# Substitutions in a nanobody directed at a bacterial DUF433 domain-containing protein

Target, a bacterial DUF433 domain-containing protein: MEKISNKEDFIEYYKQVVTIDPETMSGTPVFPNSRVPIQALFDYLETESALKEFREDFPGVSKEKILEVLNLSSYLIHHAEELLNENPS

Starting binder, a 122-residue nanobody (VHH): QVQLVESGGGVVQAGGSLRLSCAASGSISEIVRMAWYRQAPGNVRRLVAAIRGSDGSTNYEDSVRGRFTISRDNAENTVSLQMNSLKPEDTAIYYCNVQAFDSSLNVYQSSWGQGTQVTVSS

The site combined an acidic helical surface of the target (Asp43, Tyr44, Glu53, Glu56, Asp57) with loops bearing Met25, Arg35, Val36 and Phe58. The binder approached it with its three complementarity-determining regions (CDRs) and part of its framework. Numbering is sequential along each chain and follows no antibody scheme.

Nothing was assayed; all structures and effects on binding were predicted by a model. Each design was made from, and compared with, the best binder so far, termed the template.

## Design 1: lysine in place of Arg33, aspartate in place of Leu105, isoleucine in place of Val107

This variant was predicted to bind worse than the template, the starting nanobody. Arg33 (CDR1) had formed salt bridges with target Glu53 and Asp57 and rested against Tyr44. In CDR3, Leu105 had grazed target Met25 and Ser26, while Val107 lay against Met25, Thr28 and Arg35. Lysine keeps arginine's charge but lacks its broad hydrogen-bonding head, which may have mattered. The variant could not be placed reliably, so its contacts were unknown.

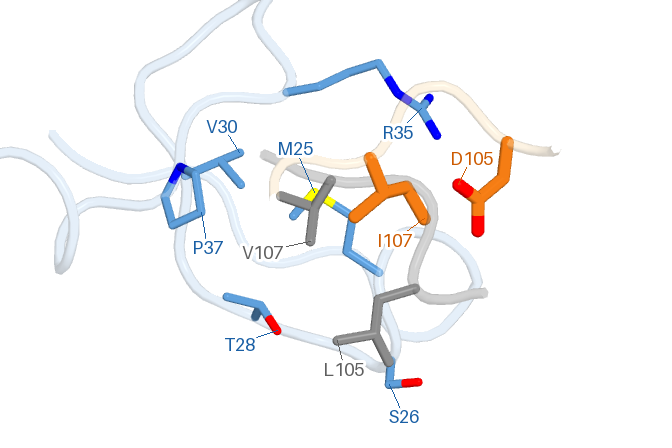
Isoleucine in place of Val107 and aspartate in place of Leu105 near target Met25 and Arg35, with old side chains gray, new ones orange and target residues blue. Only one of the repeated predictions is pictured each time, with dashes for its possible hydrogen bonds; some don't hold up in repeat predictions, and the text doesn't count them.

## Design 2: leucine in place of Arg33, valine in place of Leu105, aspartate in place of Asn106

Carrying these substitutions, the binder was predicted to be weaker than the template, and its position was uncertain. Leucine could not reproduce the salt bridges of Arg33, and valine shortened an already marginal residue. Asn106 (CDR3) had leaned on target Arg35; aspartate offered a complementary charge there, but any benefit did not rescue the combination.

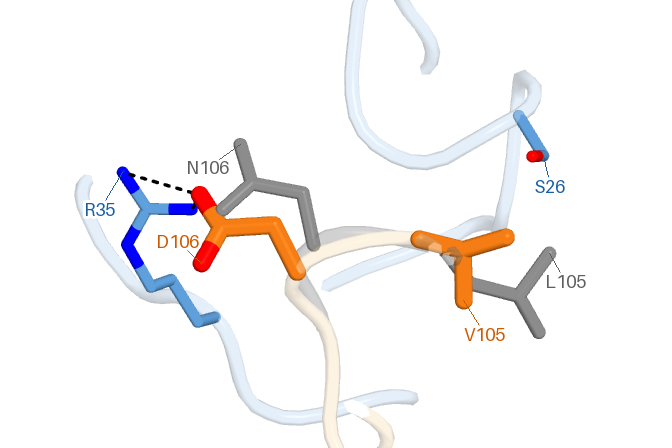
Aspartate in place of Asn106 and valine in place of Leu105 near target Ser26 and Arg35.

## Design 3: arginine in place of Ser104, tyrosine in place of Val107

The modelled grip on the target was looser than before. Ser104 (CDR3) had made no lasting contact, whereas tyrosine put a much larger side chain beside target Met25 and Arg35. No dependable complex emerged to explain the loss.

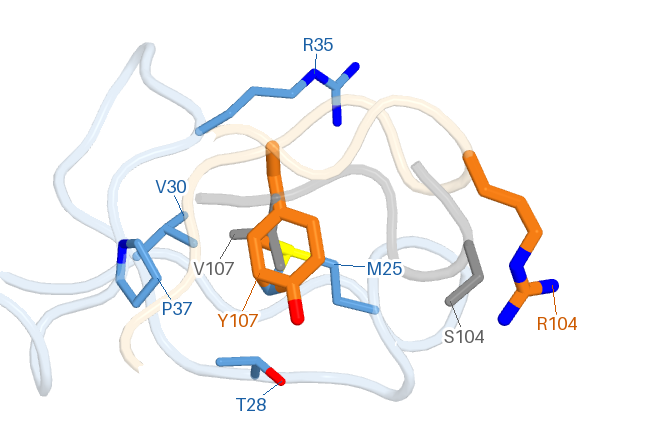
Tyrosine in place of Val107 and arginine in place of Ser104, with target Met25, Val30 and Arg35.

## Design 4: valine in place of Gln99, alanine in place of Val107

Predicted binding fell below that of the template, with no well-defined orientation. Gln99 (CDR3) had rested on target Tyr44. Both replacements were smaller than the originals and may have left the interface underfilled.

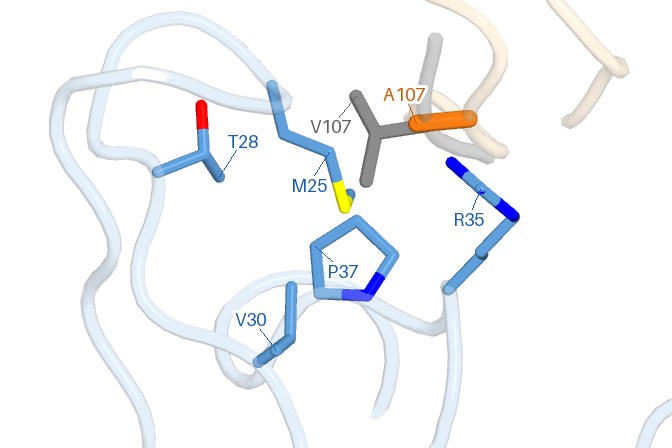
Alanine in place of Val107 beside target Met25, Thr28 and Arg35.

## Design 5: histidine in place of Val32, valine in place of Gln99

The computed outcome relative to the template was a loss, and the binding mode was unresolved. Val32 (CDR1) had fitted against target Asp57 and Phe58, where a larger, polar ring may have been awkward. The shorter residue at position 99 could equally have been responsible.

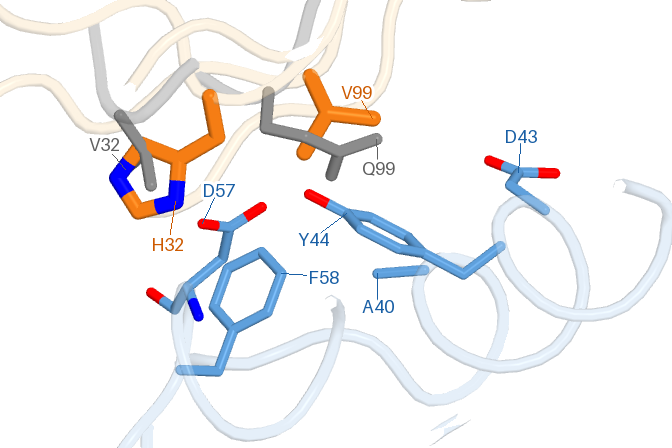
Histidine in place of Val32 and valine in place of Gln99 near target Tyr44, Asp57 and Phe58.

## Design 6: proline in place of Arg52, isoleucine in place of Ser110

This pair underperformed the template in the prediction and gave no trustworthy placement. Arg52 (CDR2) had formed salt bridges with target Glu56 and Asp57, and Ser110 (CDR3) had hydrogen-bonded to target Asp43. Neither new side chain could make those polar interactions, and proline may also have constrained CDR2.

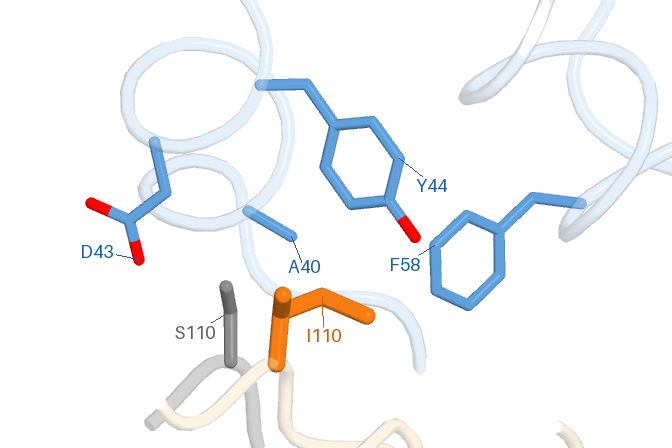
Isoleucine in place of Ser110 near target Ala40, Asp43 and Tyr44.

## Design 7: lysine in place of Arg33, glutamate in place of Asn59, isoleucine in place of Gln99

The variant was predicted to bind worse. Asn59 (CDR2) had hydrogen-bonded to target Glu53, which glutamate would be expected to repel. The residues on either side of target Tyr44, Arg33 and Gln99, changed as well, and without a credible complex the effects could not be separated.

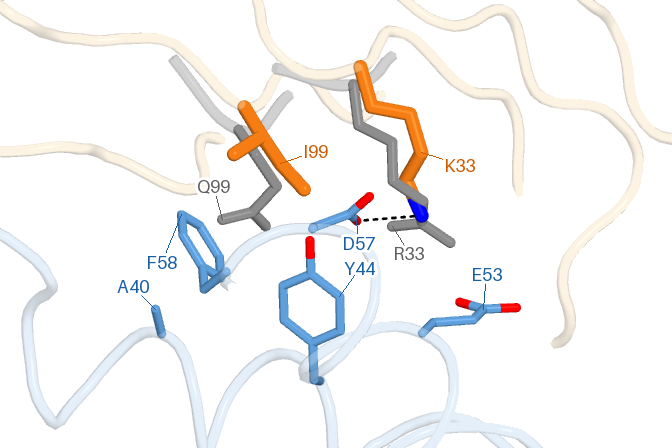
Lysine in place of Arg33 and isoleucine in place of Gln99, with target Tyr44, Glu53 and Asp57.

## Design 8: lysine in place of Arg33, methionine in place of Phe101

With these substitutions the binder was again computed to be weaker, and its orientation remained unsettled. Phe101 (CDR3) had lain against target Arg35, and methionine removed its aromatic face. Lysine at position 33 had repeatedly accompanied losses, but was never tried alone.

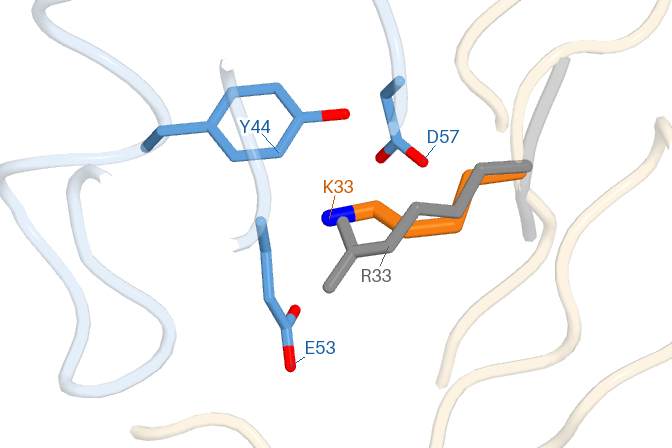
Lysine in place of Arg33 beside target Tyr44, Glu53 and Asp57.

## Design 9: tryptophan in place of Gln99, arginine in place of Ser104, tyrosine in place of Val107

The predicted grip was tighter than before, and this design became the template. Whereas Gln99 had touched target Tyr44, Trp99 spread across Pro37, Gln39, Ala40 and Asp43 and hydrogen-bonded to Asp43. Tyr107 kept target Met25 and Arg35 and exchanged Thr28 for Val30; Arg104 found no stable partner. The binder shifted, its Ser110 losing the hydrogen bond to Asp43 and its framework Tyr37 gaining one to target Glu46.

Design 3 differed only in lacking the tryptophan, so Trp99 made the difference in this background. Its indole probably suited the site by combining a broad nonpolar face with a hydrogen-bond donor.

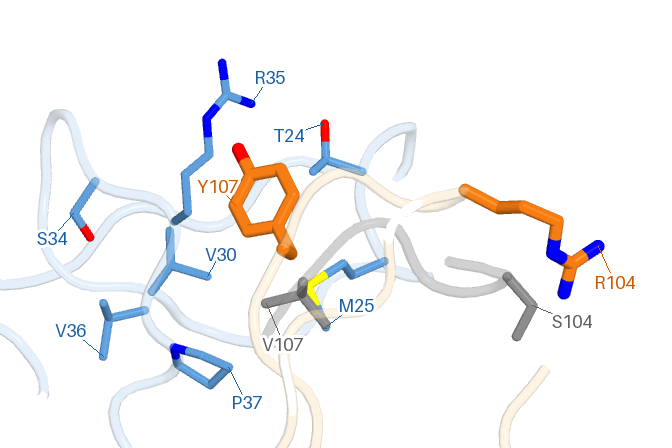
Tyrosine in place of Val107 and arginine in place of Ser104, with target Met25, Val30 and Arg35.

## Design 10: threonine in place of Val32, lysine in place of Tyr108

Predicted binding was far poorer than the template's, and the binder had no assured position. Tyr108 (CDR3) had formed a backbone-to-backbone hydrogen bond with target Arg35 while its ring covered Arg35, Val36 and Phe58. Lysine removed that ring and brought a positive charge near Arg35. Threonine also made position 32 more polar beside target Phe58.

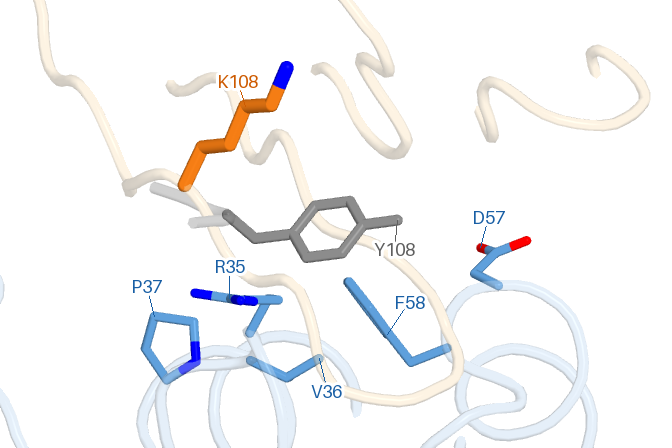
Lysine in place of Tyr108, overlaid on the template's pose, near target Arg35, Val36 and Phe58.

## Design 11: glycine in place of Ser54, isoleucine in place of Leu105

The computed outcome was a large gain, and both substitutions entered the template. Leu105 had by now lost steady contact, but Ile105 settled against target Met25, a suitable nonpolar partner. Gly54 (CDR2) gave up serine's glancing contact with target Asp57. Binder Asn106 gained a backbone hydrogen bond to target Arg35, although binder Asp55 came close to the like-charged target Glu56. Better seating of CDR3 or a more flexible CDR2 could each have contributed.

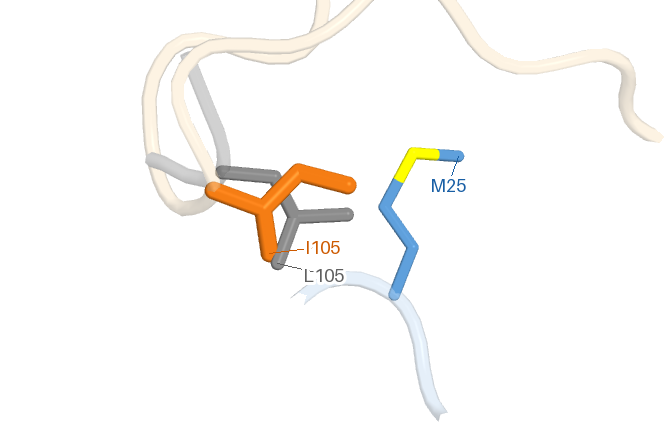
Isoleucine in place of Leu105 beside target Met25.

## Design 12: aspartate in place of Trp99, valine in place of Tyr108

This pair fell far short of the template in the prediction, leaving no reliable complex. Aspartate replaced the indole that had bonded to target Asp43 with a charge likely to repel it. Valine was probably too short to span target Arg35, Val36 and Phe58 as Tyr108 had.

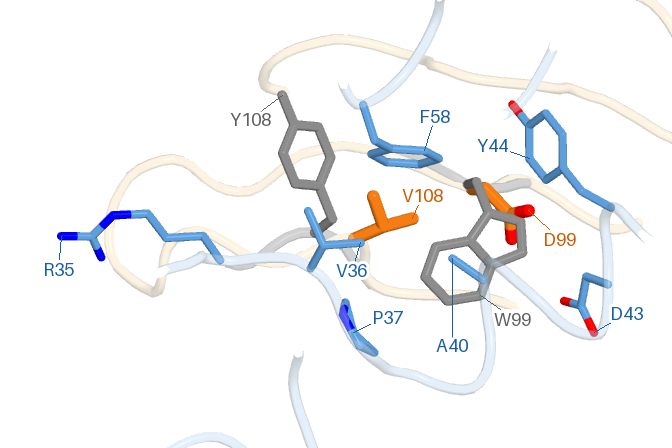
Valine in place of Tyr108 and aspartate in place of Trp99, overlaid on the template's pose, with target Arg35, Asp43 and Phe58.

## Design 13: methionine in place of Asn59, tyrosine in place of Asn106, histidine in place of Tyr108

The variant was predicted to bind far worse. Met59 still touched target Thr47, as Asn59 had, but lost the hydrogen bond to Glu53. Tyr106 kept the backbone bond to target Arg35 but no longer packed against it, and neither did binder Phe101. His108 retained the tyrosine's contacts, so the visible losses lay elsewhere, although its smaller, more polar ring may also have counted.

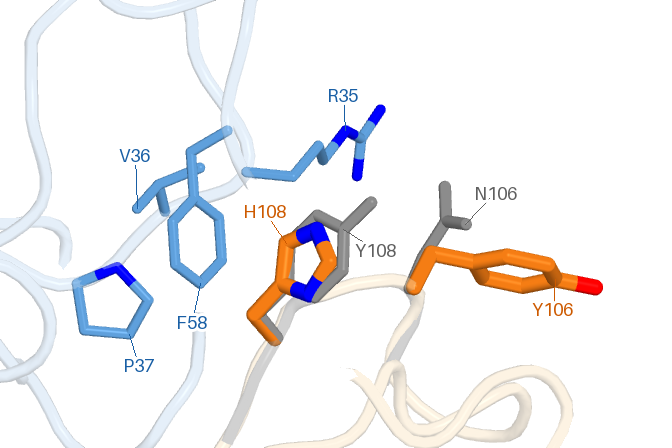
Histidine in place of Tyr108 and tyrosine in place of Asn106 near target Arg35, Val36 and Phe58.

## Design 14: arginine in place of Ser57, aspartate in place of Trp99, arginine in place of Tyr108

Carrying these substitutions, the binder was expected to be much weaker and could not be positioned with confidence. Ser57 (CDR2) had only brushed target Glu53, which arginine might have attracted. Any such benefit was probably outweighed by removing two aromatic residues and setting like charges near target Asp43 and Arg35.

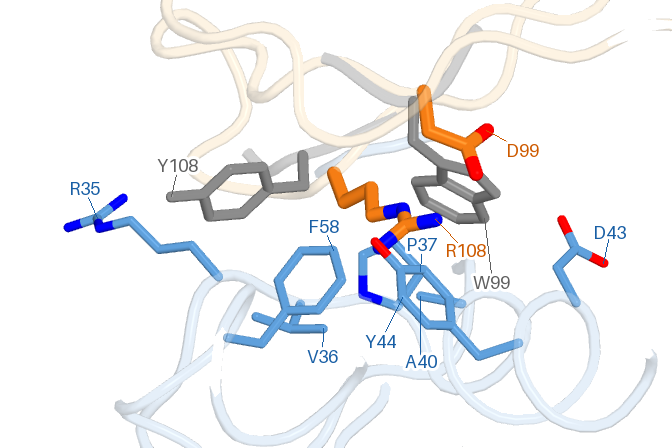
Arginine in place of Tyr108 and aspartate in place of Trp99, overlaid on the template's pose, with target Arg35, Asp43 and Phe58.

## Design 15: alanine in place of Gly53, tyrosine in place of Ala100

The modelled grip tightened, and this design became the template. Neither binder position 53 (CDR2) nor 100 (CDR3) made sustained contact before or after. Target Glu46 left binder Tyr37 and formed a backbone hydrogen bond with framework Leu47. Binder Phe101 lost contact with target Arg35, and framework Asp62 approached the like-charged target Glu48. These contacts did not clearly explain the gain, which may have arisen indirectly through loop shape.

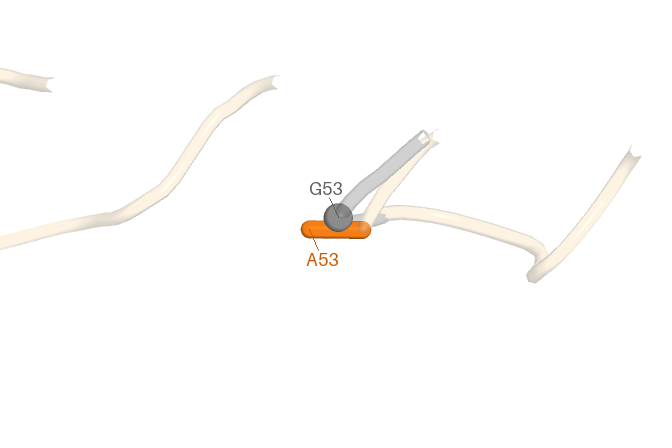
Alanine in place of Gly53, with no target residue close enough to be drawn.

## Design 16: threonine in place of Arg52, serine in place of Asn59

Predicted binding was far below the template's. Thr52 still touched target Glu53 but lacked the salt bridges to Glu56 and Asp57. Ser59 kept contact with target Thr47 but lost the hydrogen bond to Glu53. Target Glu46 returned from binder Leu47 to Tyr37, and binder Arg33 bonded to the backbone of target Asp43, apparently without compensating for the shortened CDR2 side chains.

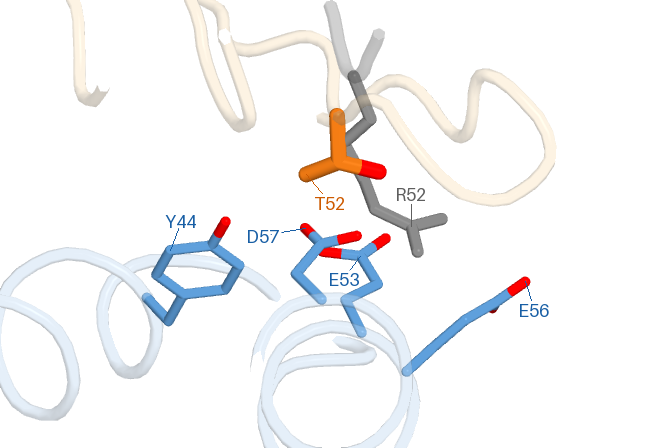
Threonine in place of Arg52 near target Glu53, Glu56 and Asp57.

## Design 17: asparagine in place of Arg52, phenylalanine in place of Tyr108

The computed outcome was a large loss. Asn52 offered only a neutral hydrogen bond to target Asp57 where arginine had paired with Glu56 and Asp57. Phe108 kept the backbone bond to target Arg35 and the packing on Val36 and Phe58, but no longer lay against Arg35. Binder Arg33, Tyr37 and Leu47 changed contacts as in design 16. The missing charge at position 52, common to both designs, was a plausible but unisolated cause.

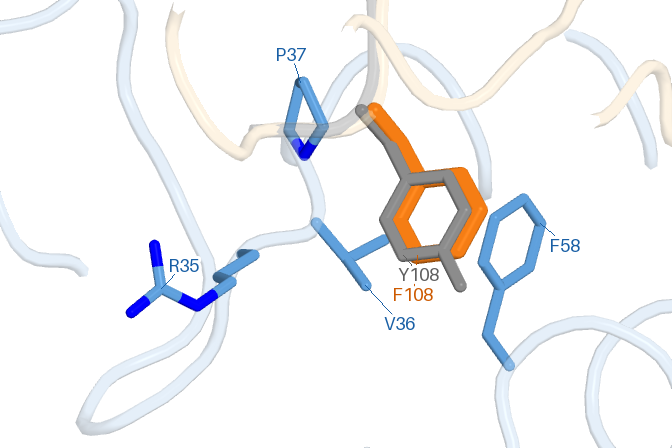
Phenylalanine in place of Tyr108 with target Arg35, Val36 and Phe58.

## The best design and the target's preferences

Design 15 was the best overall, with a confidently modelled interface and far better predicted binding than the starting nanobody. It carried Ala53, Gly54, Trp99, Tyr100, Arg104, Ile105 and Tyr107.

Final sequence: QVQLVESGGGVVQAGGSLRLSCAASGSISEIVRMAWYRQAPGNVRRLVAAIRAGDGSTNYEDSVRGRFTISRDNAENTVSLQMNSLKPEDTAIYYCNVWYFDSRINYYQSSWGQGTQVTVSS

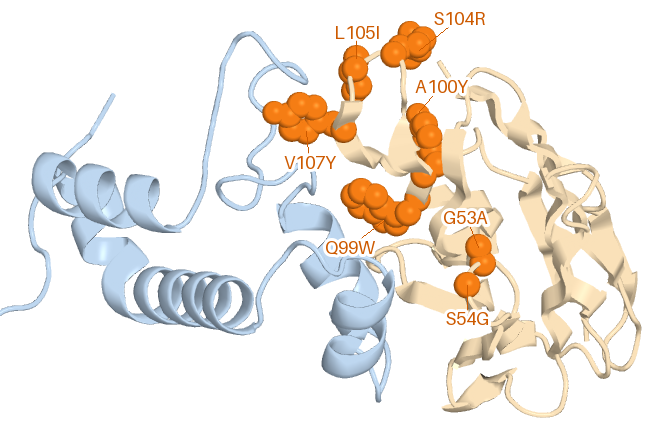
The whole final complex, with the target pale blue, the binder pale orange and side chains that differ from the start as orange spheres.

The predictions favored a binder with large aromatic residues in CDR3: tryptophan at 99, covering target Pro37 and Ala40 and bonding to Asp43, and tyrosine at 108, spanning target Arg35, Val36 and Phe58. Binder Ile105 and Tyr107 supplied packing around target Met25, while backbone hydrogen bonds from positions 106 and 108 held target Arg35.

At the acidic surface, they favored the long, positive side chain of binder Arg52 against target Glu56 and Asp57, and a hydrogen-bonding Asn59 beside target Glu53. Binder Val32 and Arg33 were best retained for packing on target Phe58 and Tyr44, respectively, although the salt bridges of Arg33 were absent from the final model.

The predictions argued against small or acidic residues at binder position 99, replacing Tyr108, and removing the charge at 52 or the hydrogen bond at 59. Because substitutions came in groups, these preferences remained inferences, with the most direct support for Trp99.